Designing a nanobody against a CdiI immunity protein domain-containing protein

Target, a CdiI immunity protein domain-containing protein from Comamonadaceae: MRFELIDHLTKVYFGQDADILFGETGAEIMASYRESSTPAELAALRAEIADYLGSHDDVEAAFARDFPRDYIPEDFGTSAKQFLDSVLAAVQ

Starting nanobody, numbered sequentially rather than by an antibody scheme: QVQLQESGGGLVQAGGSLRLSCAASGTLSPRNIMGWYRQAPGKEREFVAAISSSGRTKYADSVKGRFTISRDNAKNTVYLQMNSLKPEDTAVYYCAVKNFYTDTGTTETYWGQGTQVTVSS

This is the structural model for those sequences.
């Protein structure tokens, strides 16, 4: 509920079918995400990520528990911090 | 509601070829996946090949280089060209369509009735 956009992004865009639906790389996937998003939704996602990063002492443990991903593209790294920073860069 | 009509199955000698077709009627979402799965007796249904509405493809390792998936978006039809067929390819082949709704994050998956492919040695 509080992190609904992060939940949607990870489960849908980085889910089981990510590579065939949206792209093989994180950059391609986020291009698809931007194409389907309004400026307000992108701003909300940025705010959610900032809130998530600011709300957890152990982001890696919390993210792995809360938002497992089926598809982990190489360009976005494997850690939660790397992933979230890469998403932020893609929706600037 | 999406309905799927498969065709092109049959009996073929090892080394031969078949082309499966599957026409989808009803409403497909702008983002969707059309694909093929197969199930041999006593085995779980397994992924064969898929193609998205944008043309991205994916194949199971066991069929790479032998099978080719394609689609005609104007006809909402997916094709599976199966070359160099082996007895191990014997199965019921199912067409599947997955509608994907990015705004809600929901999916809907529709299955065909299946078409038998039998590869004799």
């Amino acid at each position: 509920m509080r992190f609904e956009l992060i939940d949607h992004l990870t489960k849908v865009y980085f889910g089981q079918d990510a590579d065939i639906l949206f792209g093989e790389t994180g950059a391609e996937i986020m291009a698809s995400y931007r194409e389907s998003s309004t400026p307000a939704e992108l701003a909300a996602l940025r705010a959610e990520i900032a809130d998530y990063l600011g709300s957890h002492d152990d982001v890696e443990a919390a993210f792995a528990r809360d938002f497992p991903r089926d598809y982990i593209p190489e360009d976005f790294g494997t850690s939660a911090k790397q992933f979230l920073d890469s998403v932020l860069a893609a929706v600037q | 509601q999406v309905q799927l009509q498969e065709s092109g199955g049959g009996l073929v000698q090892a080394g031969g070829s078949l082309r499966l077709s599957c026409a989808a009627s009803g409403t497909l979402s702008p983002r969707n996946i059309m694909g093929w799965y197969r199930q041999a007796p006593g085995k779980e249904r397994e992924f064969v090949a898929a193609i998205s509405s944008s043309g991205r493809t994916k194949y199971a390792d066991s069929v790479k280089g032998r099978f080719t998936i394609s689609r005609d978006n104007a006809k909402n039809t997916v094709y599976l060209q199966m070359n160099s067929l082996k007895p191990e390819d014997t199965a019921v082949y199912y067409c599947a369509v997955k509608n994907f709704y990015t705004d809600t994050g929901t999916t809907e998956t529709y299955w065909g009735q299946g078409t038998q492919v039998t590869v004799s040695s």

All structures and binding outcomes here are computed predictions, untested by experiment.

Trial 1. The first changes were S52R/T104I. The binder's Ser52, in CDR2, lay against target Ile20 and hydrogen-bonded to its backbone, while Thr104 in CDR3 had no stable contact. The variant scored far below the starting design, which remained the current lead. It could not be placed reliably on the target, perhaps because arginine was too long for a site so near the target's main chain.

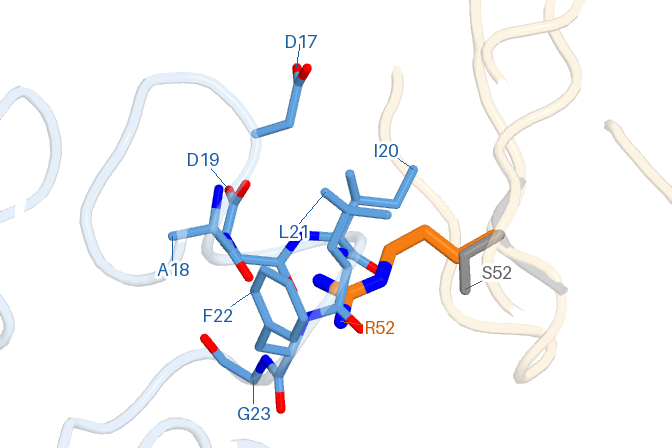
S52R laid onto the starting pose near target Asp17 to Gly23, with the old side chain gray, the new one orange and target residues blue. Dashes in these pictures mark polar contacts in a single prediction; the text follows the consensus of the predictions, so the two can differ.

Trial 2. I33L/S52G altered Ser52 and CDR1's Ile33, which rested on target Asp17, Ile20 and Leu21. Predicted binding was about unchanged, and the pair was not kept. Leu33 no longer reached Leu21, Gly52 only grazed Ile20, and binder Arg31 lost its salt bridge to target Glu35. The serine's hydrogen bond therefore seemed dispensable, at least with so small a replacement.

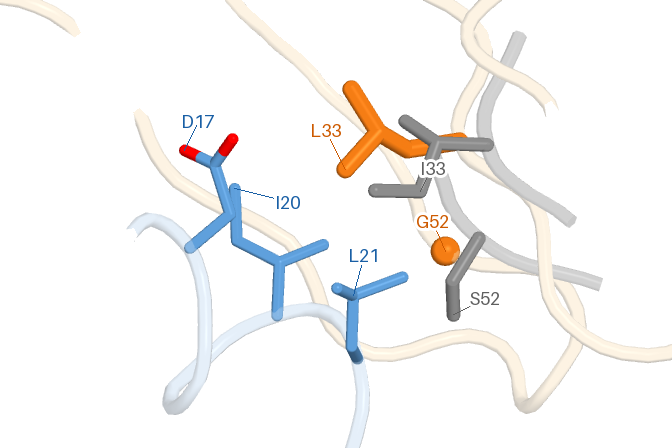
I33L/S52G beside target Asp17, Ile20 and Leu21.

Trial 3. R31E/T102D introduced two acids. In CDR1, Arg31 touched target Phe22 and paired with Glu35; in CDR3, Thr102 met target Tyr13 and Phe22 and hydrogen-bonded through its backbone to His8. This variant was much less likely to bind, by the model, and was dropped. No dependable pose emerged. Glu31 may have repelled Glu35, and Asp102 would have put a charge against aromatic rings.

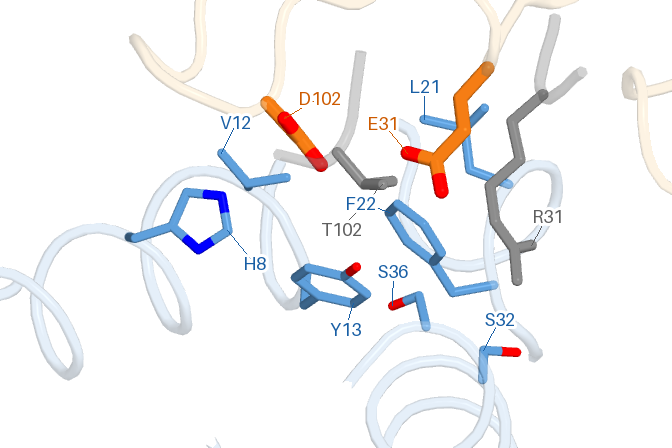
R31E/T102D with target His8, Val12, Tyr13, Leu21 and Phe22.

Trial 4. K58M/F100I replaced CDR2's Lys58, salt-bridged to target Asp19, and CDR3's Phe100, nestled against target Val12, Leu21 and Phe22. The pair was predicted to be severely damaging and was discarded. The model found no convincing placement. Methionine could not maintain the salt bridge, and isoleucine, branched close to its backbone, may have fitted the hydrophobic patch poorly.

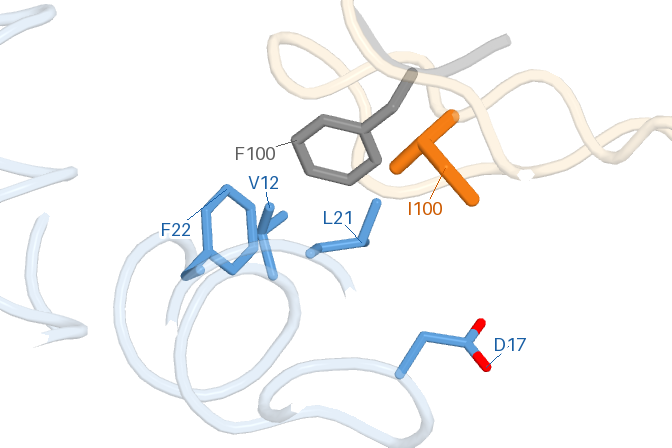
F100I near target Val12, Leu21 and Phe22.

Trial 5. I51Y/S52F put aromatic rings at adjacent CDR2 positions, where Ile51 brushed target Ile20 and Ser52 bonded to its backbone. The variant scored far below the current lead and was set aside. Its pose was uncertain. Phenylalanine plausibly crowded Ile20, although tyrosine could also have disturbed the nanobody itself, since position 51 usually points into the fold.

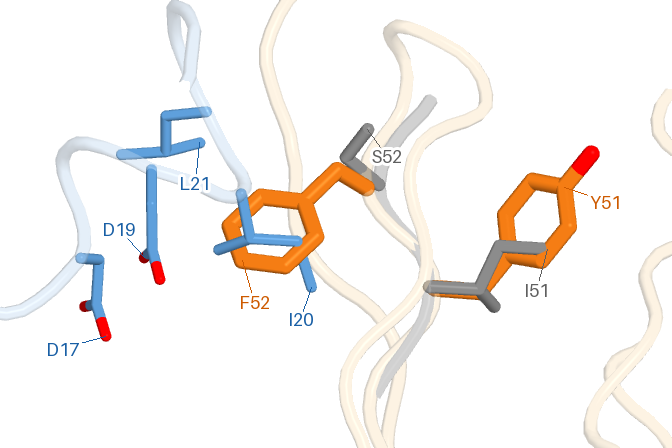
I51Y/S52F superimposed on the starting pose, with target Asp17, Asp19, Ile20 and Leu21.

Trial 6. S52N/G105T changed the serine beside target Ile20 and a CDR3 glycine that lightly touched target His8 and Val12. The pair was predicted to weaken binding greatly and was rejected. Again, no trustworthy complex formed in the model. Even asparagine may have been too large at 52, or the loop may have needed glycine's flexibility.

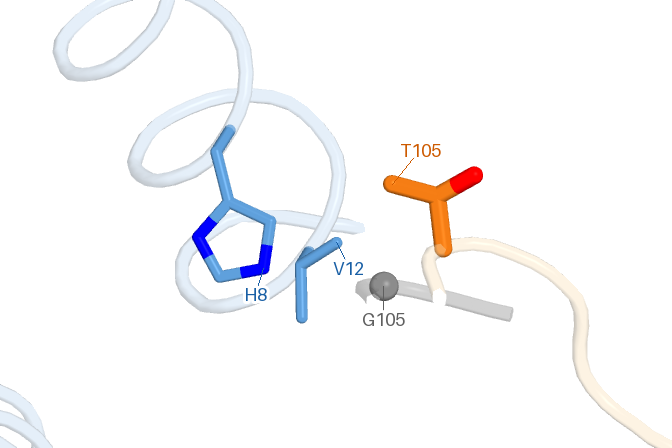
G105T placed on the starting pose near target His8 and Val12.

Trial 7. F100M/D103E changed two CDR3 residues: Phe100, on target Val12, Leu21 and Phe22, and Asp103, which had no consistent partner. The pair was predicted to be advantageous and became the current lead. Met100 contacted just Leu21, Glu103 skimmed target His8, and binder Thr102 gained Val12, while Arg31 lost its bridge to Glu35. Flexible methionine may have let the loop settle better, but the contacts did not clearly explain the gain.

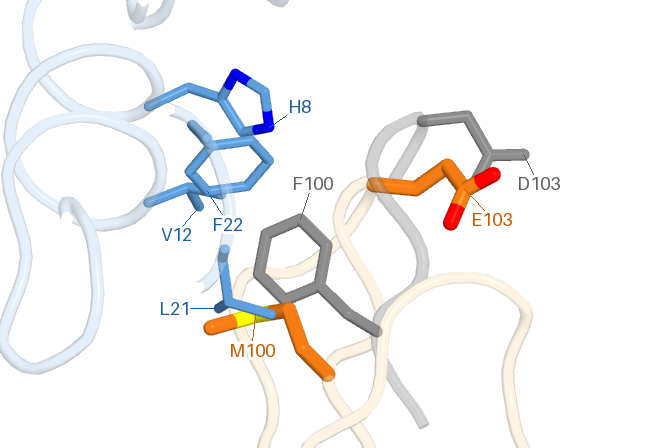
F100M/D103E with target His8, Val12, Leu21 and Phe22.

Trial 8. S52N/T57N revisited Ser52, now touching target Leu21 as well as Ile20, and changed CDR2's Thr57, which grazed Ile20. The variant scored far below the current lead and was not retained. Asn52 bonded to Leu21's backbone instead of Ile20's, and Asn57 had no stable contact. Binder Met100 gained target Phe22, but Thr102 lost Val12 and Phe22, and Arg31 lost a hydrogen bond to Leu21's backbone. Asparagine's extra bulk at 52 may have shifted the whole interface.

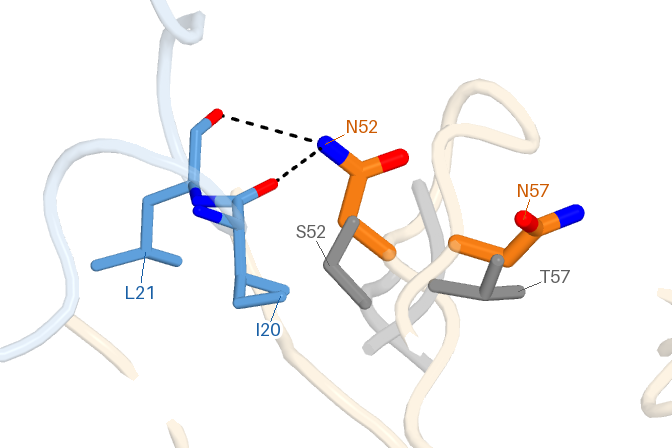
S52N/T57N beside target Ile20 and Leu21.

Trial 9. T57Y/T104Y enlarged two binder threonines, the first barely reaching target Ile20 and the second lacking a steady partner. By the model, the result was much less likely to bind, so the current lead stood. Tyr57 still only brushed Ile20 and Tyr104 found no partner, leaving the drop unexplained by contacts.

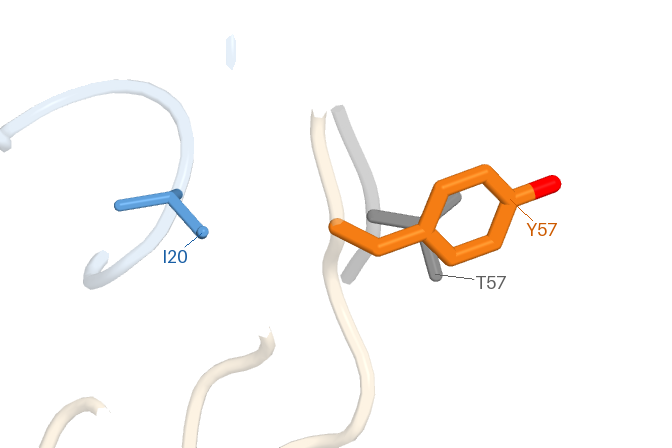
T57Y next to target Ile20.

Trial 10. R31Y/A50G replaced Arg31, which touched target Phe22 and bonded to Leu21's backbone, and CDR2's Ala50, in slight contact with target Ile20. The pair was predicted to be tolerated, without improvement, and was not adopted. Tyr31 kept the Phe22 contact but not the hydrogen bond, and Gly50 still grazed Ile20. Position 31 apparently did not require a positive charge.

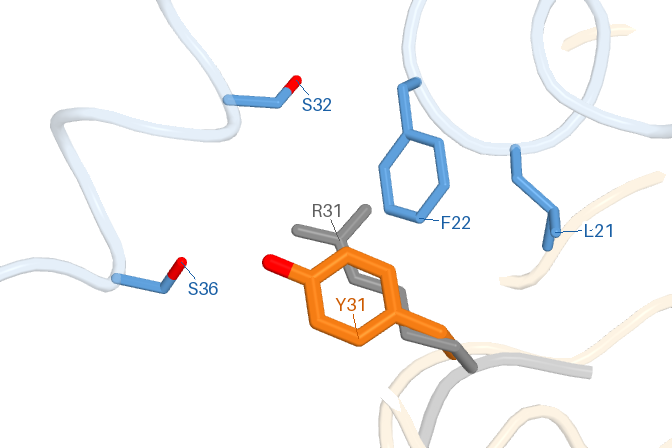
R31Y with target Leu21, Phe22, Ser32 and Ser36.

Trial 11. R31T/T106I changed the same arginine, beside target Leu21 and Phe22, and CDR3's Thr106, which made no lasting contact. The variant scored above the current lead and replaced it. Thr31 sat against Leu21, binder Arg56 gained Phe22, and Ile106 had no steady partner. A compact residue at 31 may have eased the fit around Leu21, though an indirect contribution from Ile106 remained possible.

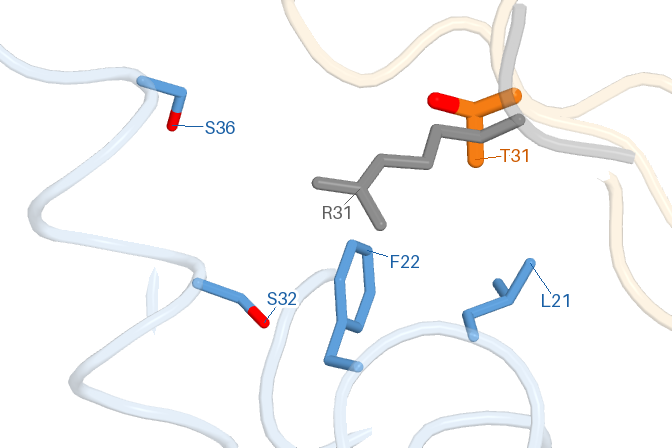
R31T near target Leu21, Phe22, Ser32 and Ser36.

Trial 12. S29L/T102Y changed CDR1's Ser29, without a stable contact, and Thr102, which lay on target Val12 and bonded through its backbone to His8. The pair was predicted to strengthen binding and became the current lead. Tyr102 kept that bond, pressed against His8, Val12 and Tyr13, and added a hydrogen bond to Tyr13. Binder Ser54 also gained one to target Leu21's backbone. Leu29 found no partner, so tyrosine, offering both a broad ring and a hydroxyl, was the likelier contributor.

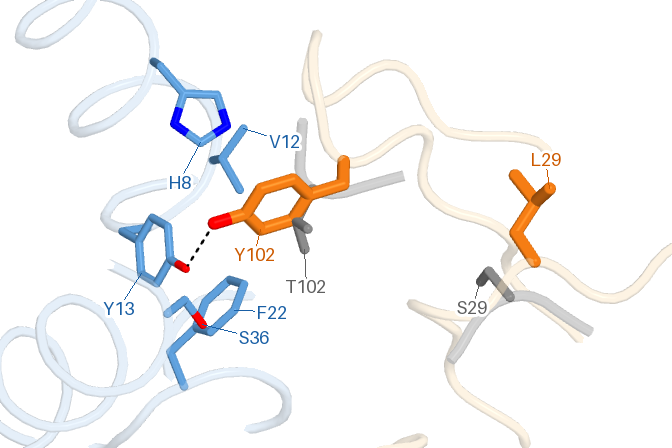
S29L/T102Y with target His8, Val12, Tyr13 and Phe22.

Trial 13. I33L/R56N altered Ile33, on target Asp17, Ile20 and Leu21, and CDR2's Arg56. That arginine stretched across target Ile20, Phe22 and Gly23, bonded to Asp19's backbone and formed a salt bridge with Glu28. The variant scored below the current lead and was dropped. Leu33 kept all three partners, but Asn56 reached only Ile20, bonding to its backbone. Binder Lys58 gained Ile20, while Ser54 lost its hydrogen bond and Lys98 its packing against Asp17. Asparagine probably lacked the reach and charge to replace arginine.

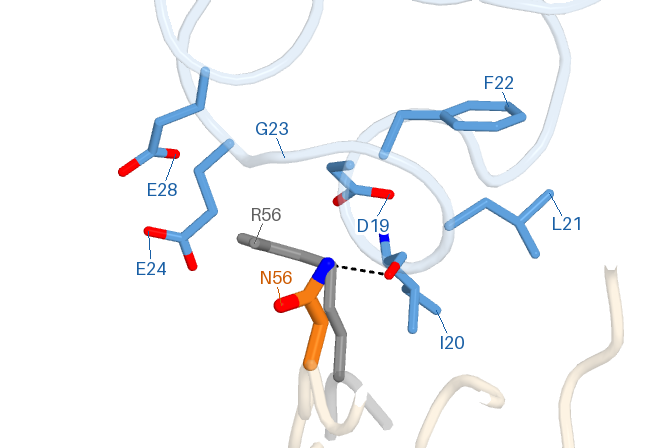
R56N alongside target Asp19 to Glu24 and Glu28.

Trial 14. I33L/M100I combined the same change at Ile33 with replacement of Met100, both of which touched target Leu21. The pair was predicted to weaken binding and was not kept. Both new residues retained their partners and binder Lys58 gained target Ile20, but Ser52 and Ser54 lost their hydrogen bonds to the target backbone. Altered side-chain shapes may have nudged CDR2 out of position.

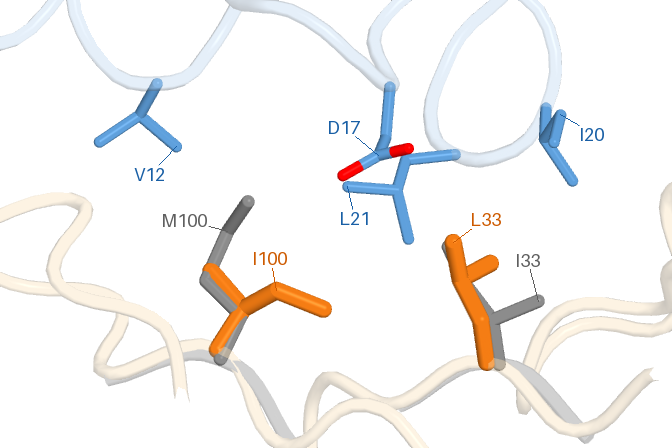
I33L/M100I with target Val12, Asp17, Ile20 and Leu21.

Trial 15. I33L/E103S again changed Ile33, this time with Glu103, which lightly touched target His8. The variant was less likely to bind, by the model, and the current lead remained. Leu33 and Ser103 preserved the old contacts, yet binder Lys58 again gained target Ile20 and Ser52 and Ser54 lost their bonds. This recurring pattern cast suspicion on Leu33, although it was never tested alone and had been tolerated beside Gly52.

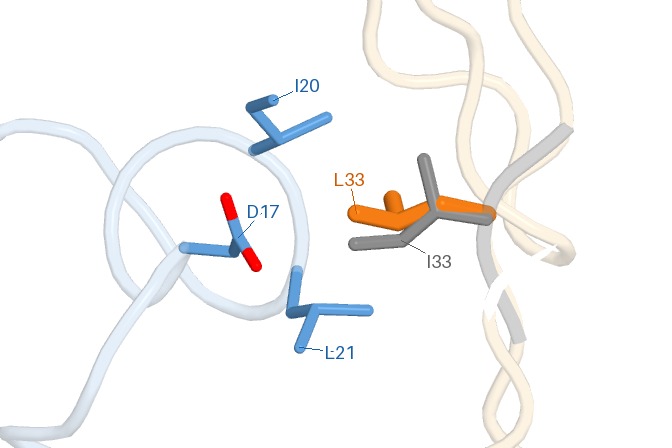
I33L against target Asp17, Ile20 and Leu21.

Trial 16. N32D/T107L changed CDR1's Asn32 and CDR3's Thr107, in marginal contact with target Leu21 and Asp17, respectively. The pair was predicted to be damaging and was discarded. Asp32 still grazed Leu21, while Leu107 settled against target Gln16 and Asp17. Binder Met100 gained Val12 and Phe22, and Lys58 gained Ile20. However, Ser52 and Ser54 lost their hydrogen bonds, and Ser52 its Leu21 contact, suggesting that extra packing could not compensate for loosening CDR2.

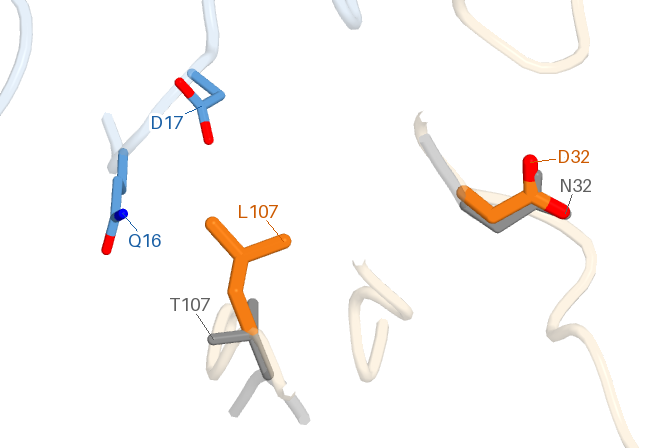
N32D/T107L with target Gln16 and Asp17.

Trial 17. I51V/S52D replaced Ile51, at the edge of target Ile20, and Ser52, which touched Ile20 and Leu21 and bonded to Ile20's backbone. The variant scored far below the current lead and was rejected. Val51 still brushed Ile20, but Asp52 barely met either partner. Binder Ser54 lost its hydrogen bond, and Arg56 lost target Gly23. A larger, charged side chain probably suited this tight, greasy spot poorly.

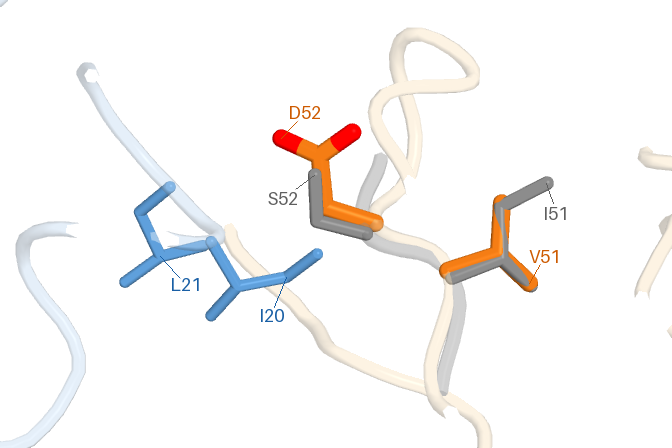
I51V/S52D beside target Ile20 and Leu21.

The best design came from trial 12 and carried S29L/R31T/F100M/T102Y/D103E/T106I. It scored far above the start, with a confidently predicted interface.

Final sequence: QVQLQESGGGLVQAGGSLRLSCAASGTLLPTNIMGWYRQAPGKEREFVAAISSSGRTKYADSVKGRFTISRDNAKNTVYLQMNSLKPEDTAVYYCAVKNMYYETGITETYWGQGTQVTVSS

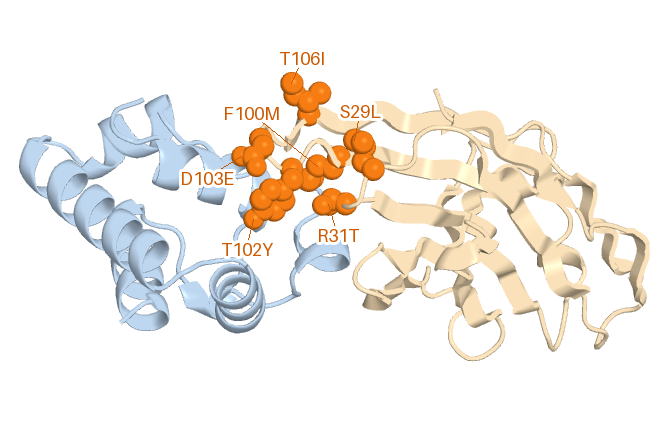
The final complex, with the target pale blue, the binder pale orange and side chains differing from the start shown as orange spheres.

The predictions favored a binder that covered the target's Ile20 and Leu21 with snug side chains: Thr31, Ile33 and Met100, with Ser52 and Ser54 bonding to the target backbone. Positive residues matched the surrounding acids, Lys98 with target Asp17, Lys58 with Asp19 and the long Arg56 with Glu28. At binder position 102, they favored tyrosine, able to both pack and hydrogen-bond along the target helix bearing His8, Val12 and Tyr13.

Because changes came in pairs, the cautions remain inferences. The clearest was to keep binder position 52 small, since every variant with anything larger than serine there fared far worse. The predictions also argued against acids at 31 and 102, shortening Arg56, neutralizing Lys58, isoleucine at 100 and, with Ser52 present, leucine at 33. Added bulk at the margins was no dependable gain, especially when CDR2 lost its hold on the target backbone.